The target is YxlF, a putative ATP-binding protein of an ABC transporter. The site is a stretch of helices and adjoining loops where hydrophobic side chains lie among charged ones.

Target sequence: MPAIEIVGLRKSYGTFDAVRDVSFAVEPGRVVGLLGPNGAGKTTTLNVLLGLASASAGTATIQGSPYAALEKPGQVVGALLDAGGLHPGRSGRDHLRVLATAAGIGGRRVDEVLALVGMDRAADRRVRTYSLGMRQRIGLAAALLGDPQVLVLDEPANGLDPAGMRWMREVLRSFADAGGAVLLASHVLAEVTQVADDLVVIGQGQVIADGPLTDLVRGESLEDFYLNLTAETEGVR

Starting nanobody: QVQLVESGGGLVQAGGSLRLSCAASGSKYRPMFRGWYRQAPGKQRELVAAIVIEEYEDYADSVKGRFTLSRDNAKNTVYLQMNSLKPEDTAVYYCNVMLRRSYWGQGTQVTVSS

This is the structural model for those sequences.
């Protein structure tokens, strides 16, 4: 059974069709890259999947259920969407304690996820002193707090230095190797190809190509295709 | 079901050495985290040493240079070599293995006499 399943998904805002027809699945143990230019429907697809927006048509399920039907969603899926939500006057540890209390998760889990993301020593400093990489580590700890089977990430490496980008890839790979499922949205082909098992290319709200990464990048045509897609989107009215 | 078997604790004189081991069974997946915590009487549990995402070794400042992690992935076993032991190292040592959720050993007592 797929961990994420999106079937015939459509999402419209007035006359604008942000997602016109998107179908794909993410299996346990796999990293799937959702690749496309900004504006192609990636964030809208993730928002519907995570219950932040309703579908206009089609379905999006996590572990067989729509997000809204999950009793304890943070114990099924963890999300890292944007960098917002950290209060600069709190420590990273206190941020996680607030989230854990709200979710009924014990304080020992907070220490465990902090150790996993390498923030167990720095987490008592106030967030205003954190680098972007430290903020992303706290964001990932928050996503892992509920012991989820699934991770959904929107541009998680964007803005990180090379060491931070490698660290993020290694965490996502390790989560999948531990039996988890990862959906990773990015607009950068090189970032996705370094970690993904499967690629889903999206443009103008539609899936343009999908499949195992090894099949899709055998020749240079995928890179040229993606570059042409990016140029066409930016130049076309 | 993940099962952890800890061994290697005991009583040792200050300056001595012990080697802890933690063997994991019941999972085919590689863990995201393997490490050791300790809890001394009247103190909070603290991270001692860990292998994070199969790449990074992290050590508490109080044990750097004295304690060394090693592993045998074929046996799903992590080791903690503890040298130059001090009385303040006295604690119950717990193995922790995190696939996505944490699994804990029952703990092994290490006692360092002066």

On the target, Ala115, Leu116, Trp167, Val171 and Phe175 offer nonpolar surface, bordered by Glu112, Asp120, Arg121, Asp147, Arg166 and Glu170. Numbering runs sequentially along each chain, without an antibody scheme. All structures and binding effects here, however reasonable they look, are computed and have not been measured. Each round makes a change to the nanobody's parent sequence, meaning the best design so far.

What happens when Glu54Val removes a charge from CDR2?

Result: a large predicted loss, and the parent sequence stays. Glu54 has no steady contact with the target, yet with valine the nanobody cannot be placed reliably. The contacts do not explain this.

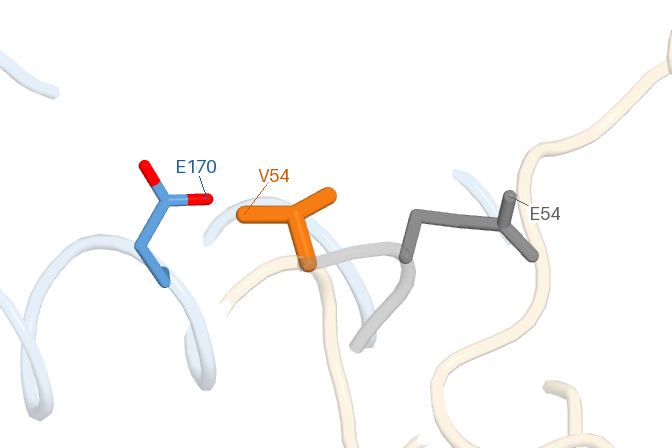
Glu54Val near target Glu170, with the old side chain gray, the new one orange and target residues blue, as in all close-ups. In every panel, a dashed line is a polar contact in that particular model; only those that persist from model to model count as bonds in the text.

Can leucine stand in for an aromatic ring in CDR2, as in Tyr56Leu?

Result: the calculation strongly disfavors it. Tyr56 rests against target Trp167, whereas the variant has no dependable binding mode. Leucine is hydrophobic but lacks a flat face, which may matter in this arrangement.

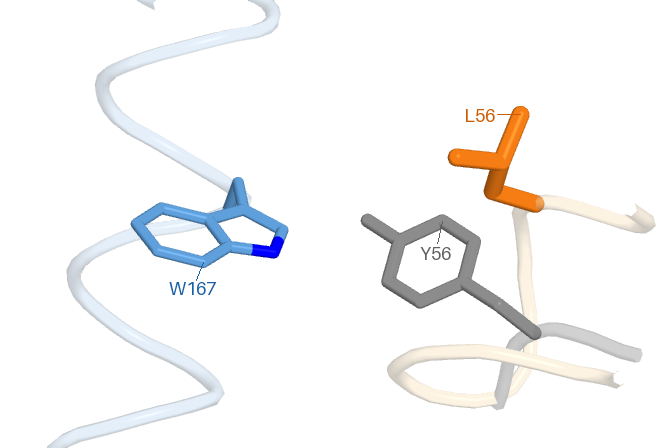
Tyr56Leu with target Trp167.

What does Val52Asp do by putting a CDR2 charge beside target Leu116?

Result: a large predicted gain, making this the new parent sequence. Val52 packs against Leu116, while aspartate only grazes target Trp167. Elsewhere, nanobody Arg30 gains a salt bridge to target Glu170 and a backbone hydrogen bond to Ser174, and nanobody Met32 moves from Ser174 to Val171. Nanobody Tyr56 leaves Trp167, and Arg100 loses its backbone hydrogen bond to target Arg109. The benefit probably comes from this resettling of the interface, since the aspartate itself touches so little.

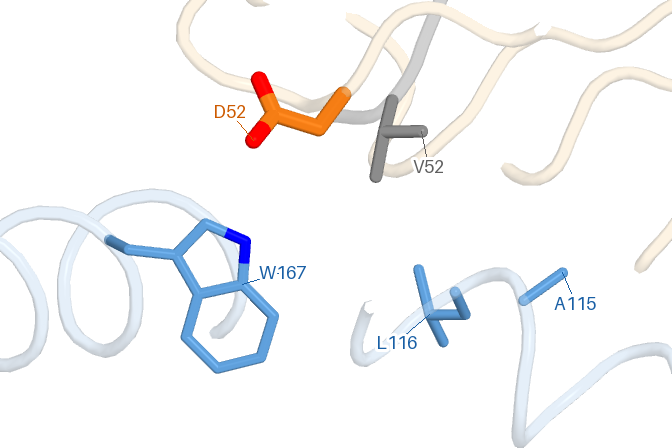
Val52Asp with target Ala115, Leu116 and Trp167.

How does CDR3 respond to a larger, nonpolar side chain in Ser102Leu?

Result: affinity is expected to fall sharply, so the change is dropped. Ser102 hydrogen-bonds to target Glu112, and with leucine no convincing complex emerges. Leucine cannot make that bond and may crowd the carboxylate.

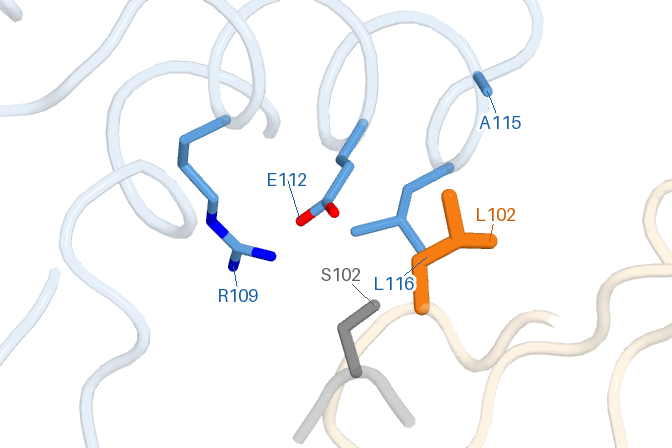
Ser102Leu with target Arg109, Glu112, Ala115 and Leu116.

And if Arg100Val shortens a long CDR3 side chain?

Result: strongly disfavored by the calculation, and not kept. Arg100 hydrogen-bonds to the backbone of target Pro148 and lies against Gln149, Phe175, Ala178 and Gly180. Valine has neither the reach nor the polar tip, a likely reason that its docking is uncertain.

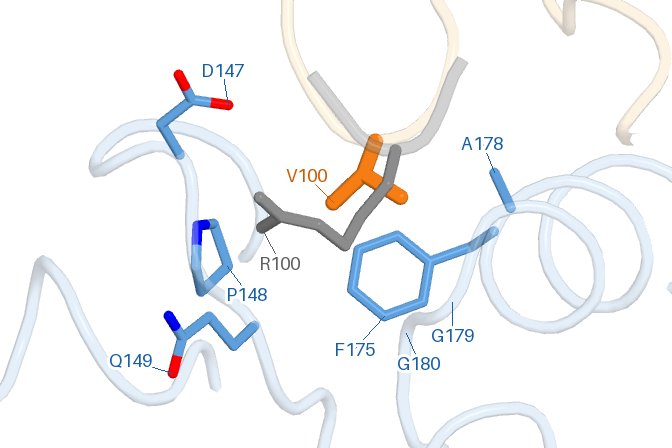
Arg100Val laid onto the parent's pose, with target Asp147 to Gln149, Phe175 and Ala178 to Gly180.

Does one extra methylene matter when Asp58Glu keeps the charge in CDR2?

Result: the predicted loss is large, and aspartate stays. Asp58 forms a salt bridge with target Arg121 while sitting near the like-charged Asp120. The glutamate variant finds no reliable placement, perhaps because the longer side chain upsets this balance of attraction and repulsion.

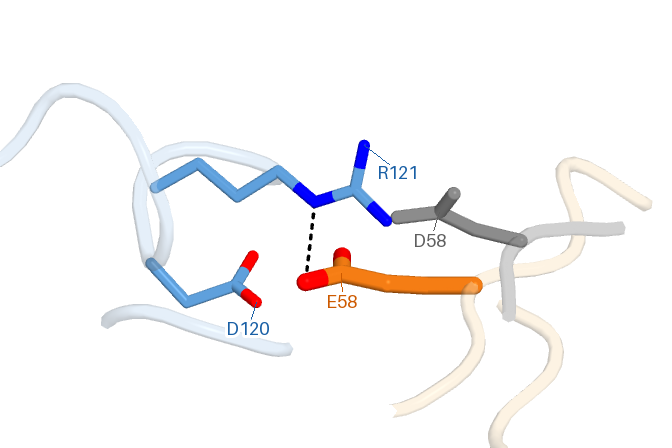
Asp58Glu with target Asp120 and Arg121.

What comes of trading one hydrophobic CDR3 residue for another in Met98Val?

Result: the change is expected to reduce affinity greatly and is set aside. Met98 packs against target Glu112 and Leu116, but the variant's position on the target is unresolved. Short, branched valine probably cannot span the space that flexible methionine fills.

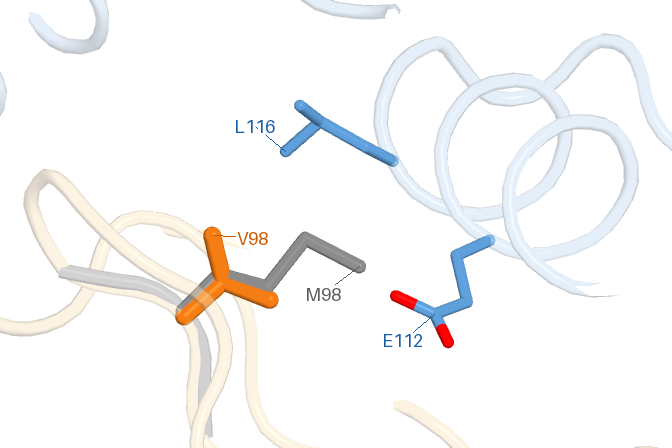
Met98Val laid onto the parent's pose, with target Glu112 and Leu116.

What follows when Tyr29Ala takes a ring out of CDR1?

Result: a predicted gain, and the parent sequence now carries Tyr29Ala/Val52Asp. Tyr29 contacts target Asp177, while alanine touches both Asp177 and Ala178. A small side chain may let the loop sit closer to the end of this helix.

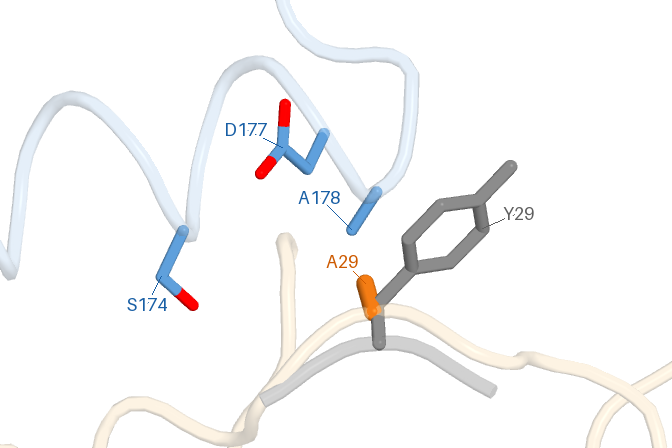
Tyr29Ala with target Ser174, Asp177 and Ala178.

What if Asp52Lys reverses a charge in CDR2?

Result: the calculation weighs heavily against it, and Asp52 remains. Where aspartate only brushes target Trp167, lysine makes a salt bridge with target Asp120. However, nanobody Ile53 loses Trp167, Glu54 loses a salt bridge to target Arg166, and Ser102 loses its hydrogen bond to target Glu112. The new ion pair seems to come at the expense of the wider fit.

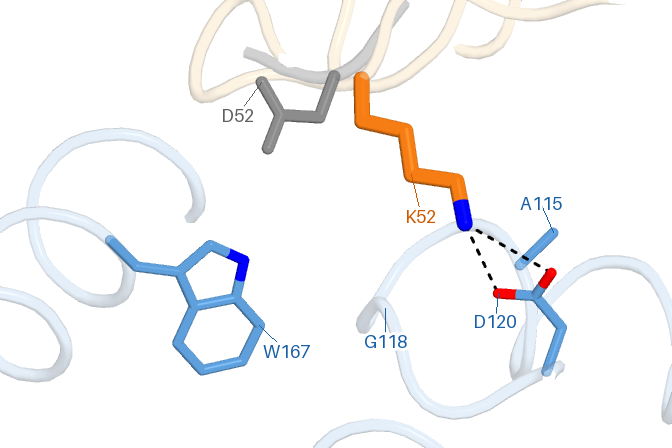
Asp52Lys with target Ala115, Gly118, Asp120 and Trp167.

How does an acid fare in place of a CDR1 aromatic, with Phe33Asp?

Result: a large predicted loss leaves the parent sequence unchanged. Phe33 covers target Ala115 and Leu116, and the variant yields no trustworthy complex. Aspartate would give up that packing and put a charge against nonpolar surface, both probably costly.

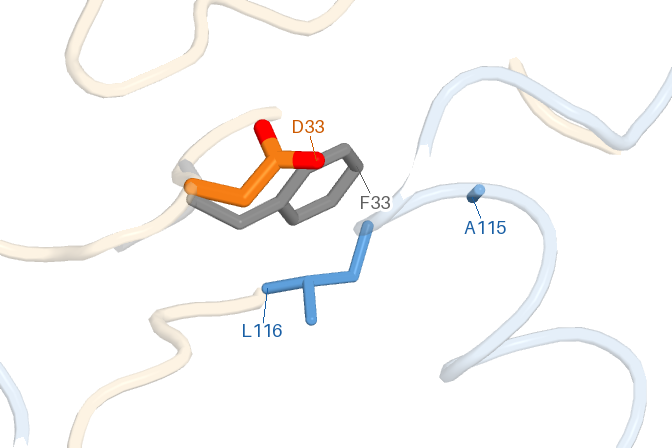
Phe33Asp laid onto the parent's pose, with target Ala115 and Leu116.

What about Ser102Asn, which keeps this CDR3 position polar?

Result: this is expected to reduce affinity substantially, and serine is retained. Asparagine could in principle replace serine's hydrogen bond to target Glu112, yet no settled binding mode appears. Taken with leucine, this suggests that small size or the exact geometry of the hydroxyl matters.

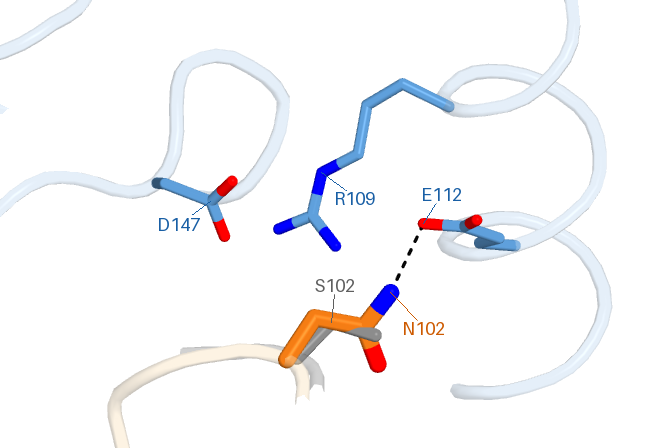
Ser102Asn with target Arg109, Glu112 and Asp147.

Can Ile53Asn put an amide in place of a similarly sized hydrocarbon in CDR2?

Result: it is strongly disfavored by the calculation and goes no further. Ile53 nestles against target Trp167, Glu170 and Val171, while the variant cannot be docked with confidence. The amide probably sheds water there without adequate hydrogen bonds in return.

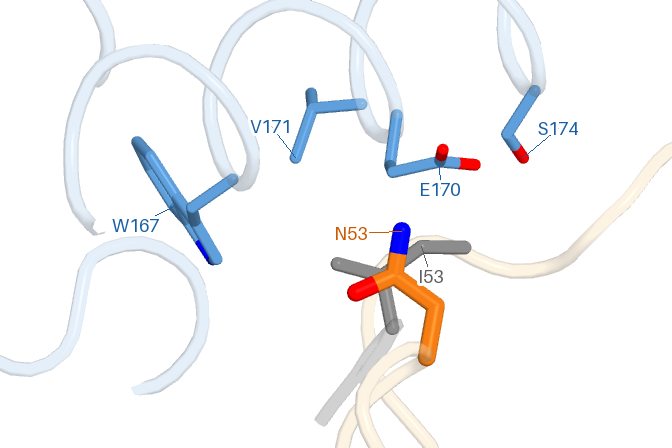
Ile53Asn laid onto the parent's pose, with target Trp167, Glu170, Val171 and Ser174.

What is the effect of Arg30Val, which removes a positive charge from CDR1?

Result: a large predicted loss, so arginine stays. Valine keeps the backbone hydrogen bond to target Ser174 but loses arginine's salt bridge to Glu170. Nanobody Glu54 also ends up near Glu170, so an attraction appears to give way to a repulsion.

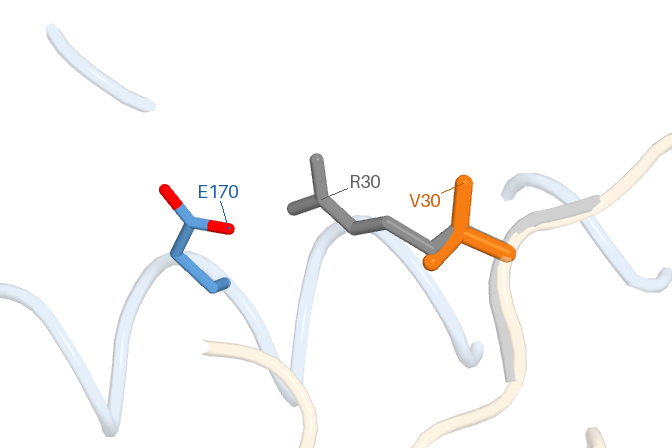
Arg30Val with target Glu170.

How does Arg100Leu fare, offering CDR3 more length than valine?

Result: the expected drop in affinity is large, and the change is discarded. Arginine links the backbone of target Pro148 with the surface around Phe175, whereas leucine gives no credible placement. The two variants together suggest that hydrophobic bulk cannot replace a long chain ending in hydrogen-bond donors.

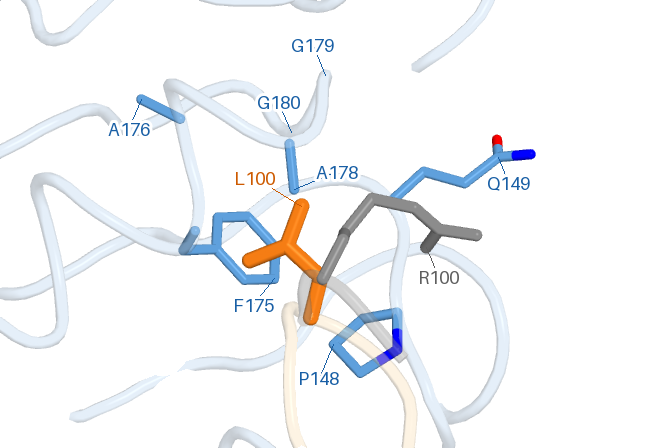
Arg100Leu laid onto the parent's pose, with target Pro148, Gln149, Phe175, Ala176 and Ala178 to Gly180.

What does Glu54Val do in a parent sequence that carries Tyr29Ala/Val52Asp?

Result: the change is favored by the calculation and is kept. Here Glu54 forms a salt bridge with target Arg166 and touches Trp167; valine gives up the bridge but packs against Arg166, Trp167 and Glu170. Nanobody Met32 loses a backbone hydrogen bond to target Ser174, Ile53 loses Trp167, and Arg100 loses Ala178. Snug packing without an acid near Glu170 may outweigh these costs. The same change brings a large predicted loss in the starting nanobody, so its value apparently depends on the other changes having brought this position against the helix.

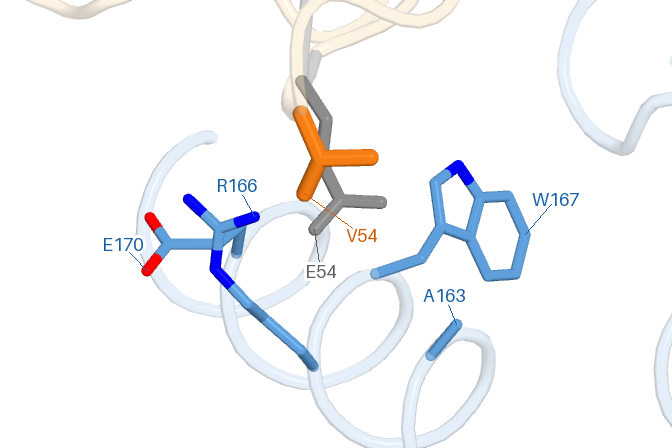
Glu54Val with target Ala163, Arg166, Trp167 and Glu170.

The best design overall carries Tyr29Ala/Val52Asp/Glu54Val. It shows a large predicted gain over the start, with a confidently modelled interface.

Final nanobody: QVQLVESGGGLVQAGGSLRLSCAASGSKARPMFRGWYRQAPGKQRELVAAIDIVEYEDYADSVKGRFTLSRDNAKNTVYLQMNSLKPEDTAVYYCNVMLRRSYWGQGTQVTVSS

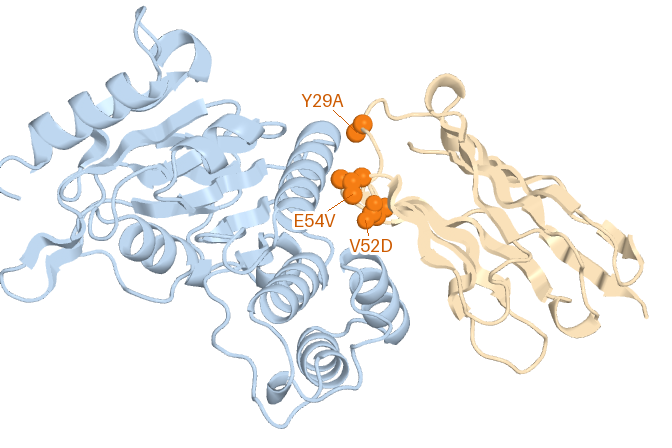
The final complex, with the target pale blue, the nanobody pale orange and side chains that differ from the start as orange spheres.

What, then, does this target want? The predictions favor hydrophobic cover for its helices: nanobody Phe33 and Met98 on target Leu116, and nanobody Ile53 on target Val171, with Met32 also touching both. Around these they favor precisely fitted polar groups: nanobody Arg30 for target Glu170, Asp58 for target Arg121, Arg100 for the backbone of target Pro148, and the small hydroxyl of Ser102 for target Glu112. They also prefer alanine at nanobody position 29, aspartate over valine or lysine at 52, and, with those in place, valine at 54.

The calculation argues against polar replacements at nanobody positions 33 and 53, shortening Met98, enlarging Asp58 or Ser102, and trading Arg30 or Arg100 for aliphatic residues. Leucine at 56 is disfavored too, though tried only in the starting design. A new salt bridge is best avoided when it costs the contacts around it.